Engineer: A phenylalanine sits on one helix of this hemerythrin, an oily ring with acidic residues nearby. That is the site for our antibody Fv.

Target: MALITWDARLETGHPTIDEQHKALIDAYNALHYAMKQGKGKDELHKVLSFLADYTVSHFRMEEDLMAAHAYAGAQRHKELHADLVAKVTDLVHKLNSGQAMLTLQVMDFLEGWLVEHIQGEDYRLAQALRA

Starting design: VH: EVQLQQSGPELVKPGASVKVSCKASGYTFTTGNIYWVKQNHGESLEWIAYIKPFHDEIFYNQKFQGKATVTLDKSSSTAFMHLNSLTSEDSAVYYCARASYNSNFWGQGTLVTVSA VL: QAVVTQESALTTSPGETVTLTCRSSTGAVLEDYIRNWVQEKPDHLFSGLIGVFDSRFPGVPARFSGSLTGDKAVLTITGAQTEDEAIYFCALTLDGTAVFGGGTKLTVL

Structure prediction before any mutation:
């Protein structure tokens, strides 16, 4: 599994959104690196919890922008946010209780979600905010 | 809507090669991952390869290394699978599928028949 | 190298709850396995049902649920419908290797 390298394909053109996306990618890459180095469960839980918390904060920022702009796609976009938050929150809980493990397949899911959401939904939001 | 359109059926002789295409539409091609799956004579499924277009990464099932080669053409949003040195054991229906966090769509399948 | 085993066939009736199972030859199916369930309807119509975190893909009816029960992965159809008559494949993924089961043909009479 390769790390996500920040490049122009991930740029939405909105400075605040792009800054926060870079921070999310850095957090994802830190989690991926910790897994590859064989870090213990406590370290993995700590890094995943940071990623989850930052994700919630980032989604709130985007949802505030959507509301301020009366963004037509807001309802669908918020639904996608809520779905991921629910999944990641459940994963954090299961890891903390020992009911789940962080696997390469879970990391593949997180990467795919992040890239697809940035390049799709957040890109469309950023374009709408520029008009 | 997400659509995966595969190339038509192939009837070929042993020892030949075939190239199956999978044209994607309705989404940004570099999002999600593409899988190639073999359905043996009406029943079992075998994973062949898995492609991450964002990273240009391709992973093969060891059983199919040397048999299958997958490639991408991002400009046409098309994935390809090349099967070489065909034998009757390669006769099957081959599928491409796109998987992401929010979708799992399959192509219609491509029948490959290897007959002398 | 694992063999993934499913019931070859099951019969149920509309409104009944039916359980399909998925076992690995290498031992219990653990939480670290990615468990996918795929439906094949007539004329080779494949669609995903259950993916990572036992989550349903969008558009999949709520009567479908995935879980781990004991030593196996399970697909439960709560209140089967006649349109649920299909072949159901599970796929178990561990360490980047995916193995499909042989599929369960579900008949709804």
């Amino acid at each position: 599994m390769a790390l996500i390298t920040w490049d122009a394909r991930l740029e939405t053109g909105h400075p605040t959104i792009d800054e926060q996306h870079k921070a999310l990618i850095d957090a994802y890459n830190a989690l991926h690196y910790a897994m590859k180095q064989g870090k213990g469960k406590d370290e993995l839980h700590k890094v995943l919890s940071f990623l989850a918390d930052y994700t919630v904060s980032h989604f709130r920022m985007e949802e505030d922008l959507m509301a301020a702009h009366a963004y037509a796609g807001a309802q669908r976009h918020k639904e996608l946010h809520a779905d991921l938050v629910a999944k990641v929150t459940d994963l954090v809980h299961k890891l903390n209780s020992g009911q789940a493990m962080l696997t390469l397949q879970v990391m593949d899911f997180l990467e795919g979600w992040l890239v697809e959401h940035i390049q799709g939904e957040d890109y469309r939001l950023a374009q709408a905010l520029r008009a | 809507e997400v659509q995966l359109q595969q190339s038509g059926p192939e009837l070929v002789k042993p020892g030949a090669s075939v190239k199956v295409s999978c044209k994607a539409s309705g989404y940004t091609f570099t999002t999600g991952n593409i899988y190639w799956v073999k359905q043996n004579h009406g029943e079992s499924l075998e994973w062949i390869a898995y492609i991450k277009p964002f990273h240009d990464e391709i992973f093969y099932n060891q059983k199919f290394q040397g048999k299958a080669t997958v490639t991408l053409d991002k400009s046409s949003s098309t994935a390809f699978m090349h099967l070489n040195s065909l034998t009757s054991e390669d006769s099957a229906v081959y599928y491409c599928a796109r998987a992401s966090y929010n979708s799992n769509f399959w192509g219609q399948g491509t029948l490959v028949t290897v007959s002398a | 190298q694992a063999v993934v085993t499913q019931e070859s066939a099951l019969t149920t009736s509309p409104g009944e709850t039916v359980t399909l199972t998925c076992r690995s030859s290498t031992g219990a199916v653990l939480e670290d396995y990615i468990r996918n369930w795929v439906q094949e309807k007539p004329d080779h119509l494949f669609s995903g049902l259950i993916g990572v975190f036992d989550s349903r893909f969008p558009g999949v009816p709520a009567r479908f649920s995935g879980s781990l029960t004991g030593d196996k992965a399970v697909l439960t159809i709560t209140g089967a419908q006649t349109e649920d008559e299909a072949i159901y494949f599970c796929a178990l993924t561990l360490d980047g290797t995916a193995v499909f089961g042989g599929g369960t043909k579900l008949t709804v009479l």

How do they meet?

Analyst: Every structure and outcome here is a model's prediction, untested by experiment. Numbering runs sequentially along each chain; I label antibody residues heavy or light, and the rest are the target's. Your phenylalanine is F109, covered by heavy Y101, light V52 and light F53. Heavy K52 forms salt bridges with D108 and E111, heavy R98 pairs with E116, and heavy F54 rests against I4, R9, L10 and V115.

Engineer: What comes of heavy N to Y at position 33 and N to R at position 102?

Analyst: That mutant is predicted to bind worse. Heavy R102 in CDR-H3 gains a salt bridge with E121 but approaches the positive R76. Meanwhile D108 loses its hydrogen bonds from both heavy N33 and heavy Y50, which may outweigh the gain.

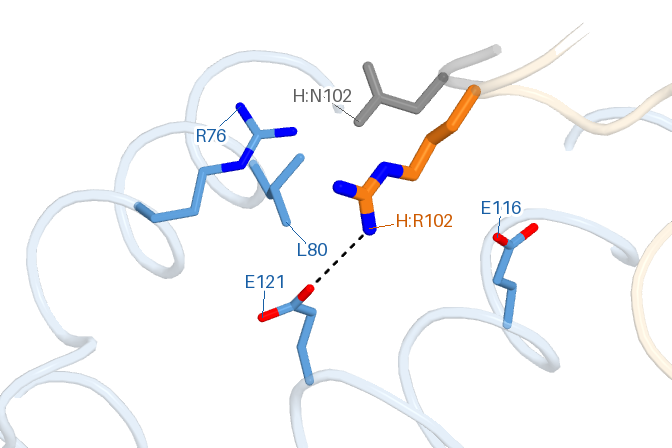
Heavy N to R at position 102, old side chain gray and new orange, with target R76, L80, E116 and E121 in blue. Here and below, any dashes link polar atoms that lie close in one sampled model; a bond that most other predictions lack is treated as absent in the text.

Engineer: How about heavy Y to D at position 50 and Y to F at 101, with light F to L at 53 and T to L at 93?

Analyst: It is predicted to bind worse. In CDR-L2, light F53 spans K87, L91, V106 and F109, whereas the smaller leucine reaches only F109. Heavy D50 drops the bond to D108, and light L93 loses Q105. Any of these could contribute.

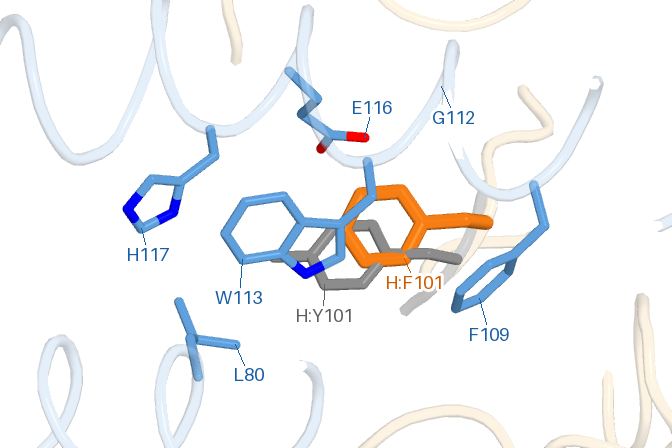
Heavy Y to F at position 101, with target F109, G112, W113 and E116.

Engineer: And heavy Y to V at position 50 and F to K at 54, with light I to P at 34 and S to I at 55?

Analyst: Predicted binding is far worse, with no reliable placement on the target. Possibly lysine at heavy 54 suits neither the hydrophobic patch nor the positive R9 that the ring lay against.

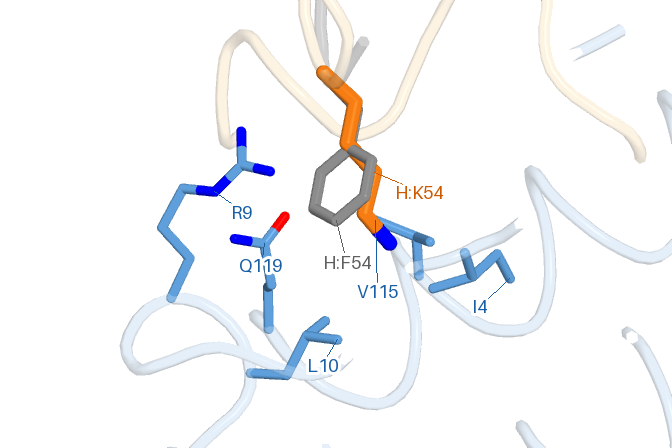
Heavy F to K at position 54, overlaid on the earlier pose, with target I4, R9, L10 and V115.

Engineer: Take heavy T to K at position 30 and Y to L at 101.

Analyst: This pair is predicted to bind far worse. The complex is too uncertain to read, but leucine may fail to replace heavy Y101's broad ring against L80, F109, W113 and E116.

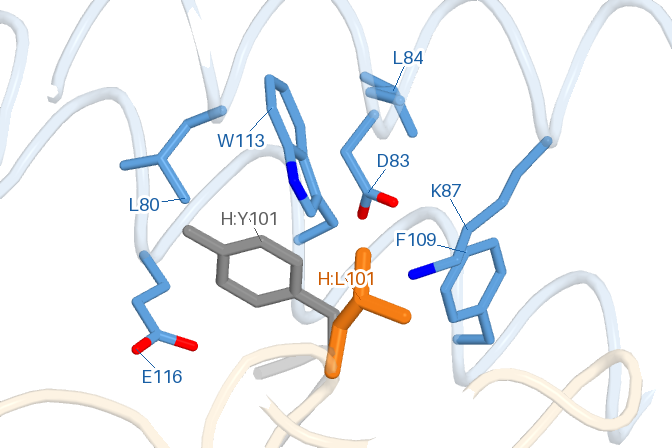
Heavy Y to L at position 101, with target L80, F109, W113 and E116.

Engineer: What about heavy T to G at position 31, H to P at 55 and N to Q at 102, plus light T to Y at 93?

Analyst: Worse binding is predicted, without a dependable pose. Proline cannot supply heavy H55's hydrogen bond to E111, and glycine removes the side chain that heavy T31 sets against E116, both plausible costs.

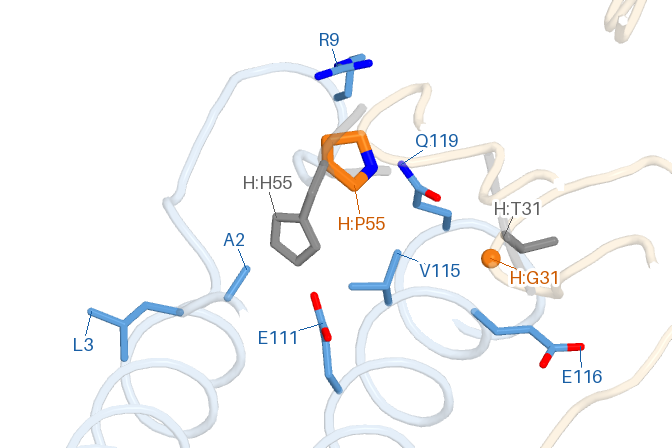
Heavy H to P at position 55 and T to G at 31, with target A2, E111 and E116.

Engineer: Suppose we change light D to L at position 32 and V to L at 52.

Analyst: The mutant is predicted to bind far worse. The original residues touch M101 and F109 respectively. No trustworthy structure emerges, so contacts cannot explain the drop.

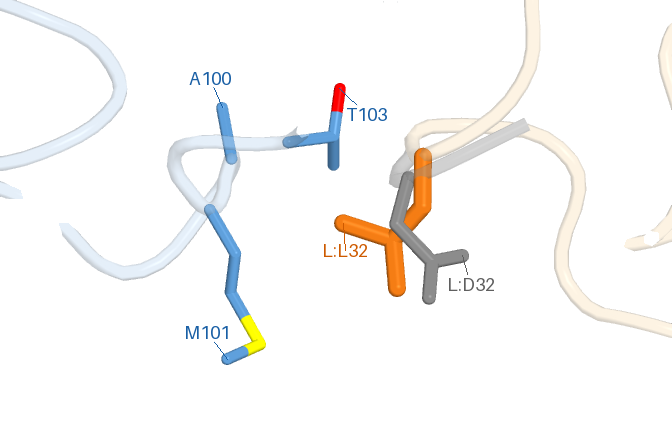
Light D to L at position 32, with target A100, M101 and T103.

Engineer: How does heavy Y to R at position 101 fare with light F to L at 53?

Analyst: It is expected to bind worse. Heavy R101 keeps F109 and W113 but loses L80 and E116, while light L53 gives up L91 and V106. Removing both rings probably leaves this hydrophobic surface less well covered.

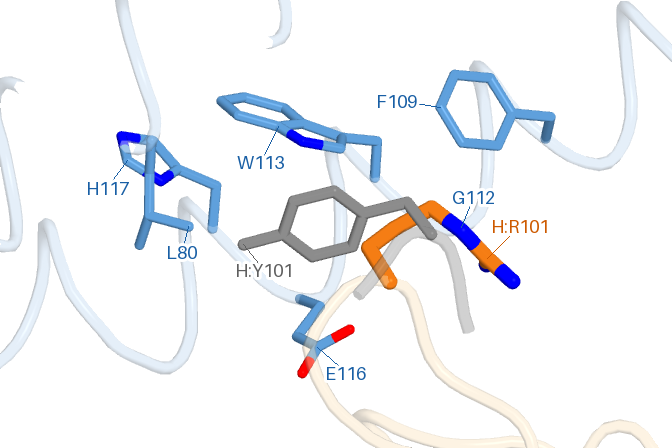
Heavy Y to R at position 101, with target L80, F109, W113 and E116.

Engineer: And heavy Y to F at position 101, with light I to T at 34, V to Y at 52 and F to S at 53?

Analyst: It is predicted to bind worse, so the starting design remains the current lead. All three residues covering F109 change together, and the uncertain pose prevents singling one out.

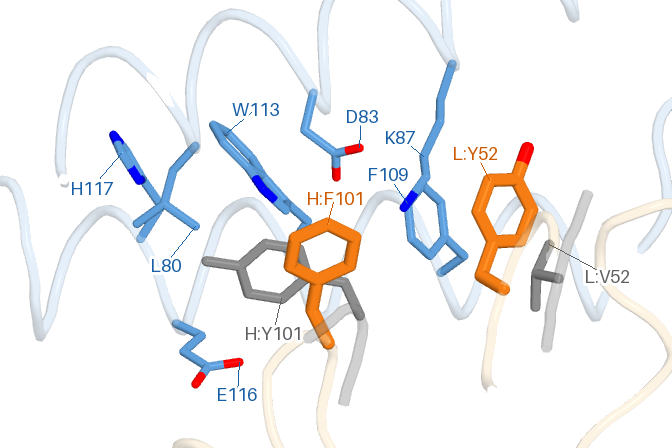
Heavy Y to F at position 101 and light V to Y at 52, with target K87, F109 and W113.

Engineer: What about heavy E to K at position 57 and N to R at 102?

Analyst: This mutant is predicted to bind better and becomes the current lead. Heavy N102 had no steady partner, but the arginine forms salt bridges with E116 and E121, despite R124 nearby. Heavy K57 loses the glutamate's hydrogen bond to the A2 backbone. Added positive charge plausibly suits this acidic site. Still, the same arginine fared worse alongside heavy Y33, so its companions matter.

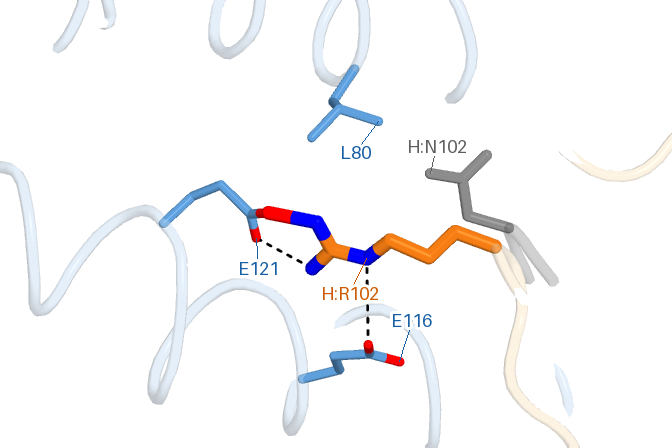
Heavy N to R at position 102, with target L80, E116 and E121.

Engineer: From there, take heavy Y to D at position 50, F to W at 54 and R to G at 98, plus light D to K at 32.

Analyst: The prediction is far worse binding, with no credible pose. Glycine removes heavy R98's salt bridge to E116, and tryptophan may fit poorly where heavy F54 meets R9, L10 and V115.

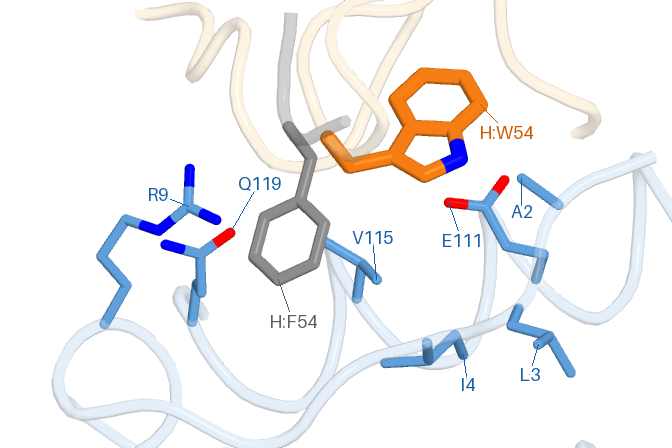
Heavy F to W at position 54, overlaid on the earlier pose, with target I4, R9 and V115.

Engineer: How about heavy T to V at position 28, with light R to V at 35, F to W at 53 and S to F at 55?

Analyst: Together they are predicted to bind better, and all four join the current lead. Light W53 retains K87, V106 and F109, recovers the L91 contact the previous lead had lost, and adds a backbone hydrogen bond to Q105. Light F55 reaches F109, which serine did not, and heavy V28 settles against Q119. Wider aromatic coverage may outweigh the loss of both heavy K52 salt bridges, though no change is isolated.

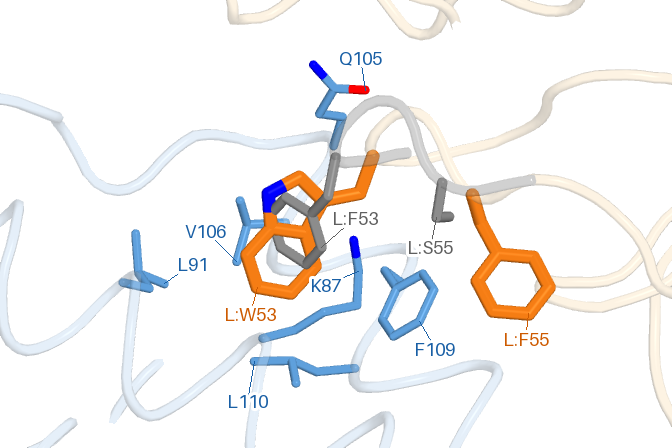
Light F to W at position 53 and S to F at 55, with target K87, L91, V106 and F109.

Engineer: And heavy R to Y at position 98 with light L to Y at 94?

Analyst: Better binding is predicted, and both carry forward. Heavy Y98 only grazes E116, giving up the salt bridge, while heavy T30 shifts its hydrogen bond from Q119 to E116. Light 94 has no stable target contact before or after. The contacts do not clearly explain the gain; the loops may sit differently.

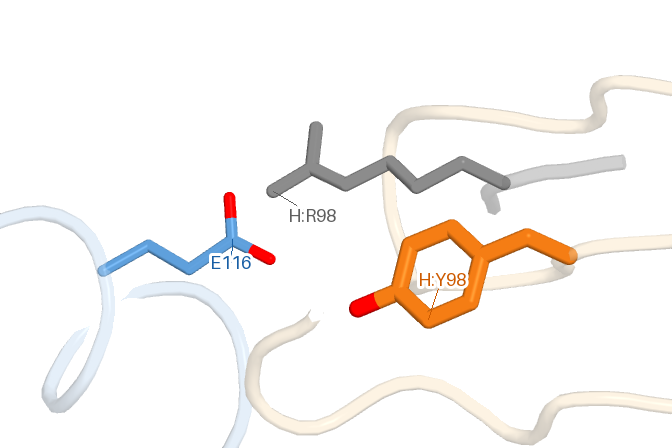
Heavy R to Y at position 98, with target E116.

Engineer: What comes of heavy K to I at position 52 and light E to F at 31?

Analyst: Predicted binding is about the same, so the current lead stays. Heavy K52 by now only brushes M1, leaving little to lose. Light F31 adds M101 while keeping T103 and the backbone hydrogen bond with L104, which either side chain allows.

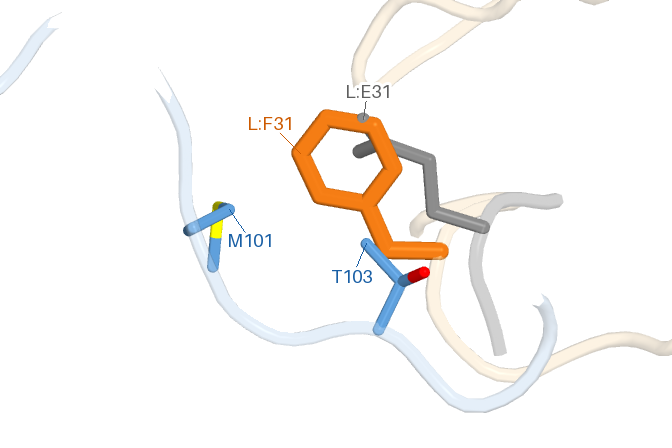
Light E to F at position 31, with target M101 and T103.

Engineer: Take heavy A to S at position 99, with light V to A at 29, W to F at 53 and F to S at 55.

Analyst: That mutant is predicted to bind worse. Light 53 loses K87 and L91, and light 55 lets go of F109. The other two positions make no lasting target contact, which suggests the aromatic pair matters.

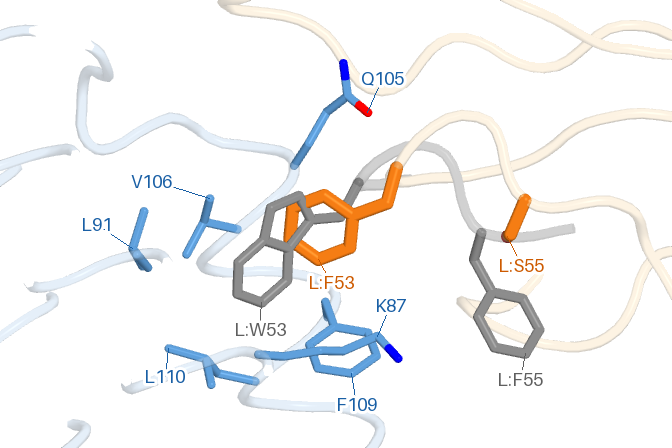
Light W to F at position 53 and F to S at 55, with target K87, L91 and F109.

Engineer: How about heavy P to D at position 53, with light D to K at 32, V to P at 35 and F to E at 55?

Analyst: It is predicted to bind far worse. Light E55 still touches F109 and gains a salt bridge with K87, so the contacts offer little explanation. Charge beside F109 may be costly, or removing one proline and adding another may strain the loops.

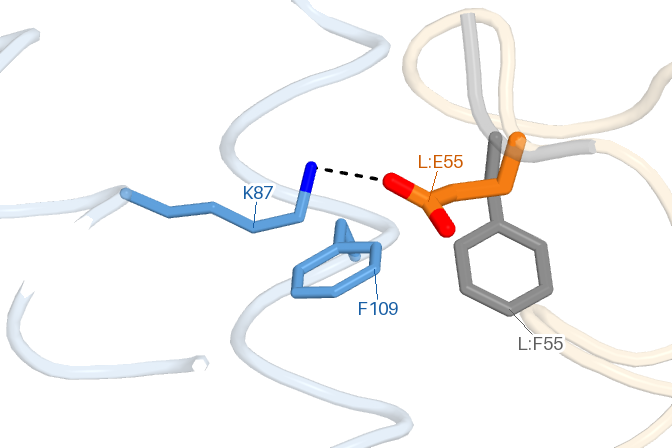
Light F to E at position 55, with target K87 and F109.

Engineer: Which design comes out best?

Analyst: The current lead, predicted to bind far better than the start. It carries heavy V28, K57, Y98 and R102, and light V35, W53, F55 and Y94.

Final design: VH: EVQLQQSGPELVKPGASVKVSCKASGYVFTTGNIYWVKQNHGESLEWIAYIKPFHDKIFYNQKFQGKATVTLDKSSSTAFMHLNSLTSEDSAVYYCAYASYRSNFWGQGTLVTVSA VL: QAVVTQESALTTSPGETVTLTCRSSTGAVLEDYIVNWVQEKPDHLFSGLIGVWDFRFPGVPARFSGSLTGDKAVLTITGAQTEDEAIYFCALTYDGTAVFGGGTKLTVL

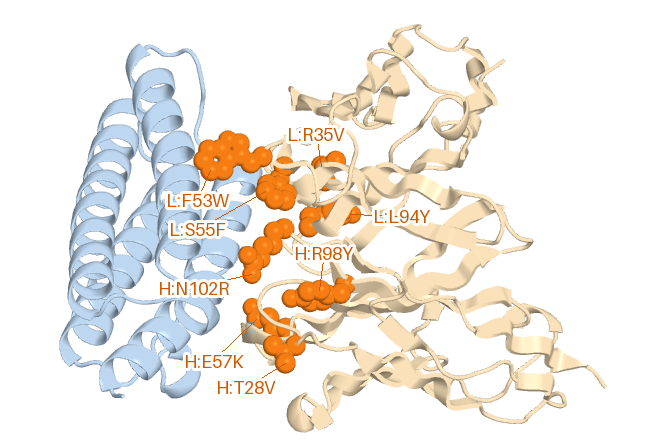
The final complex, target pale blue and binder pale orange, with side chains that differ from the start as orange spheres.

Engineer: So what does this target want?

Analyst: The predictions favor broad aromatic coverage around F109: tyrosine at heavy 101, tryptophan at light 53 extending to L91 and V106, and phenylalanine at light 55, beside a compact valine at light 52. Heavy F54 covers a second patch at I4, R9 and V115. The acidic residues suit positive or hydrogen-bonding partners, with heavy R102 and heavy T30 at E116, and heavy H55 at E111.

They disfavor mutants that shrink those rings or swap them for charges, or that put proline at heavy 55, light 34 or light 35. Since every mutant combines changes, each single-position preference remains an inference.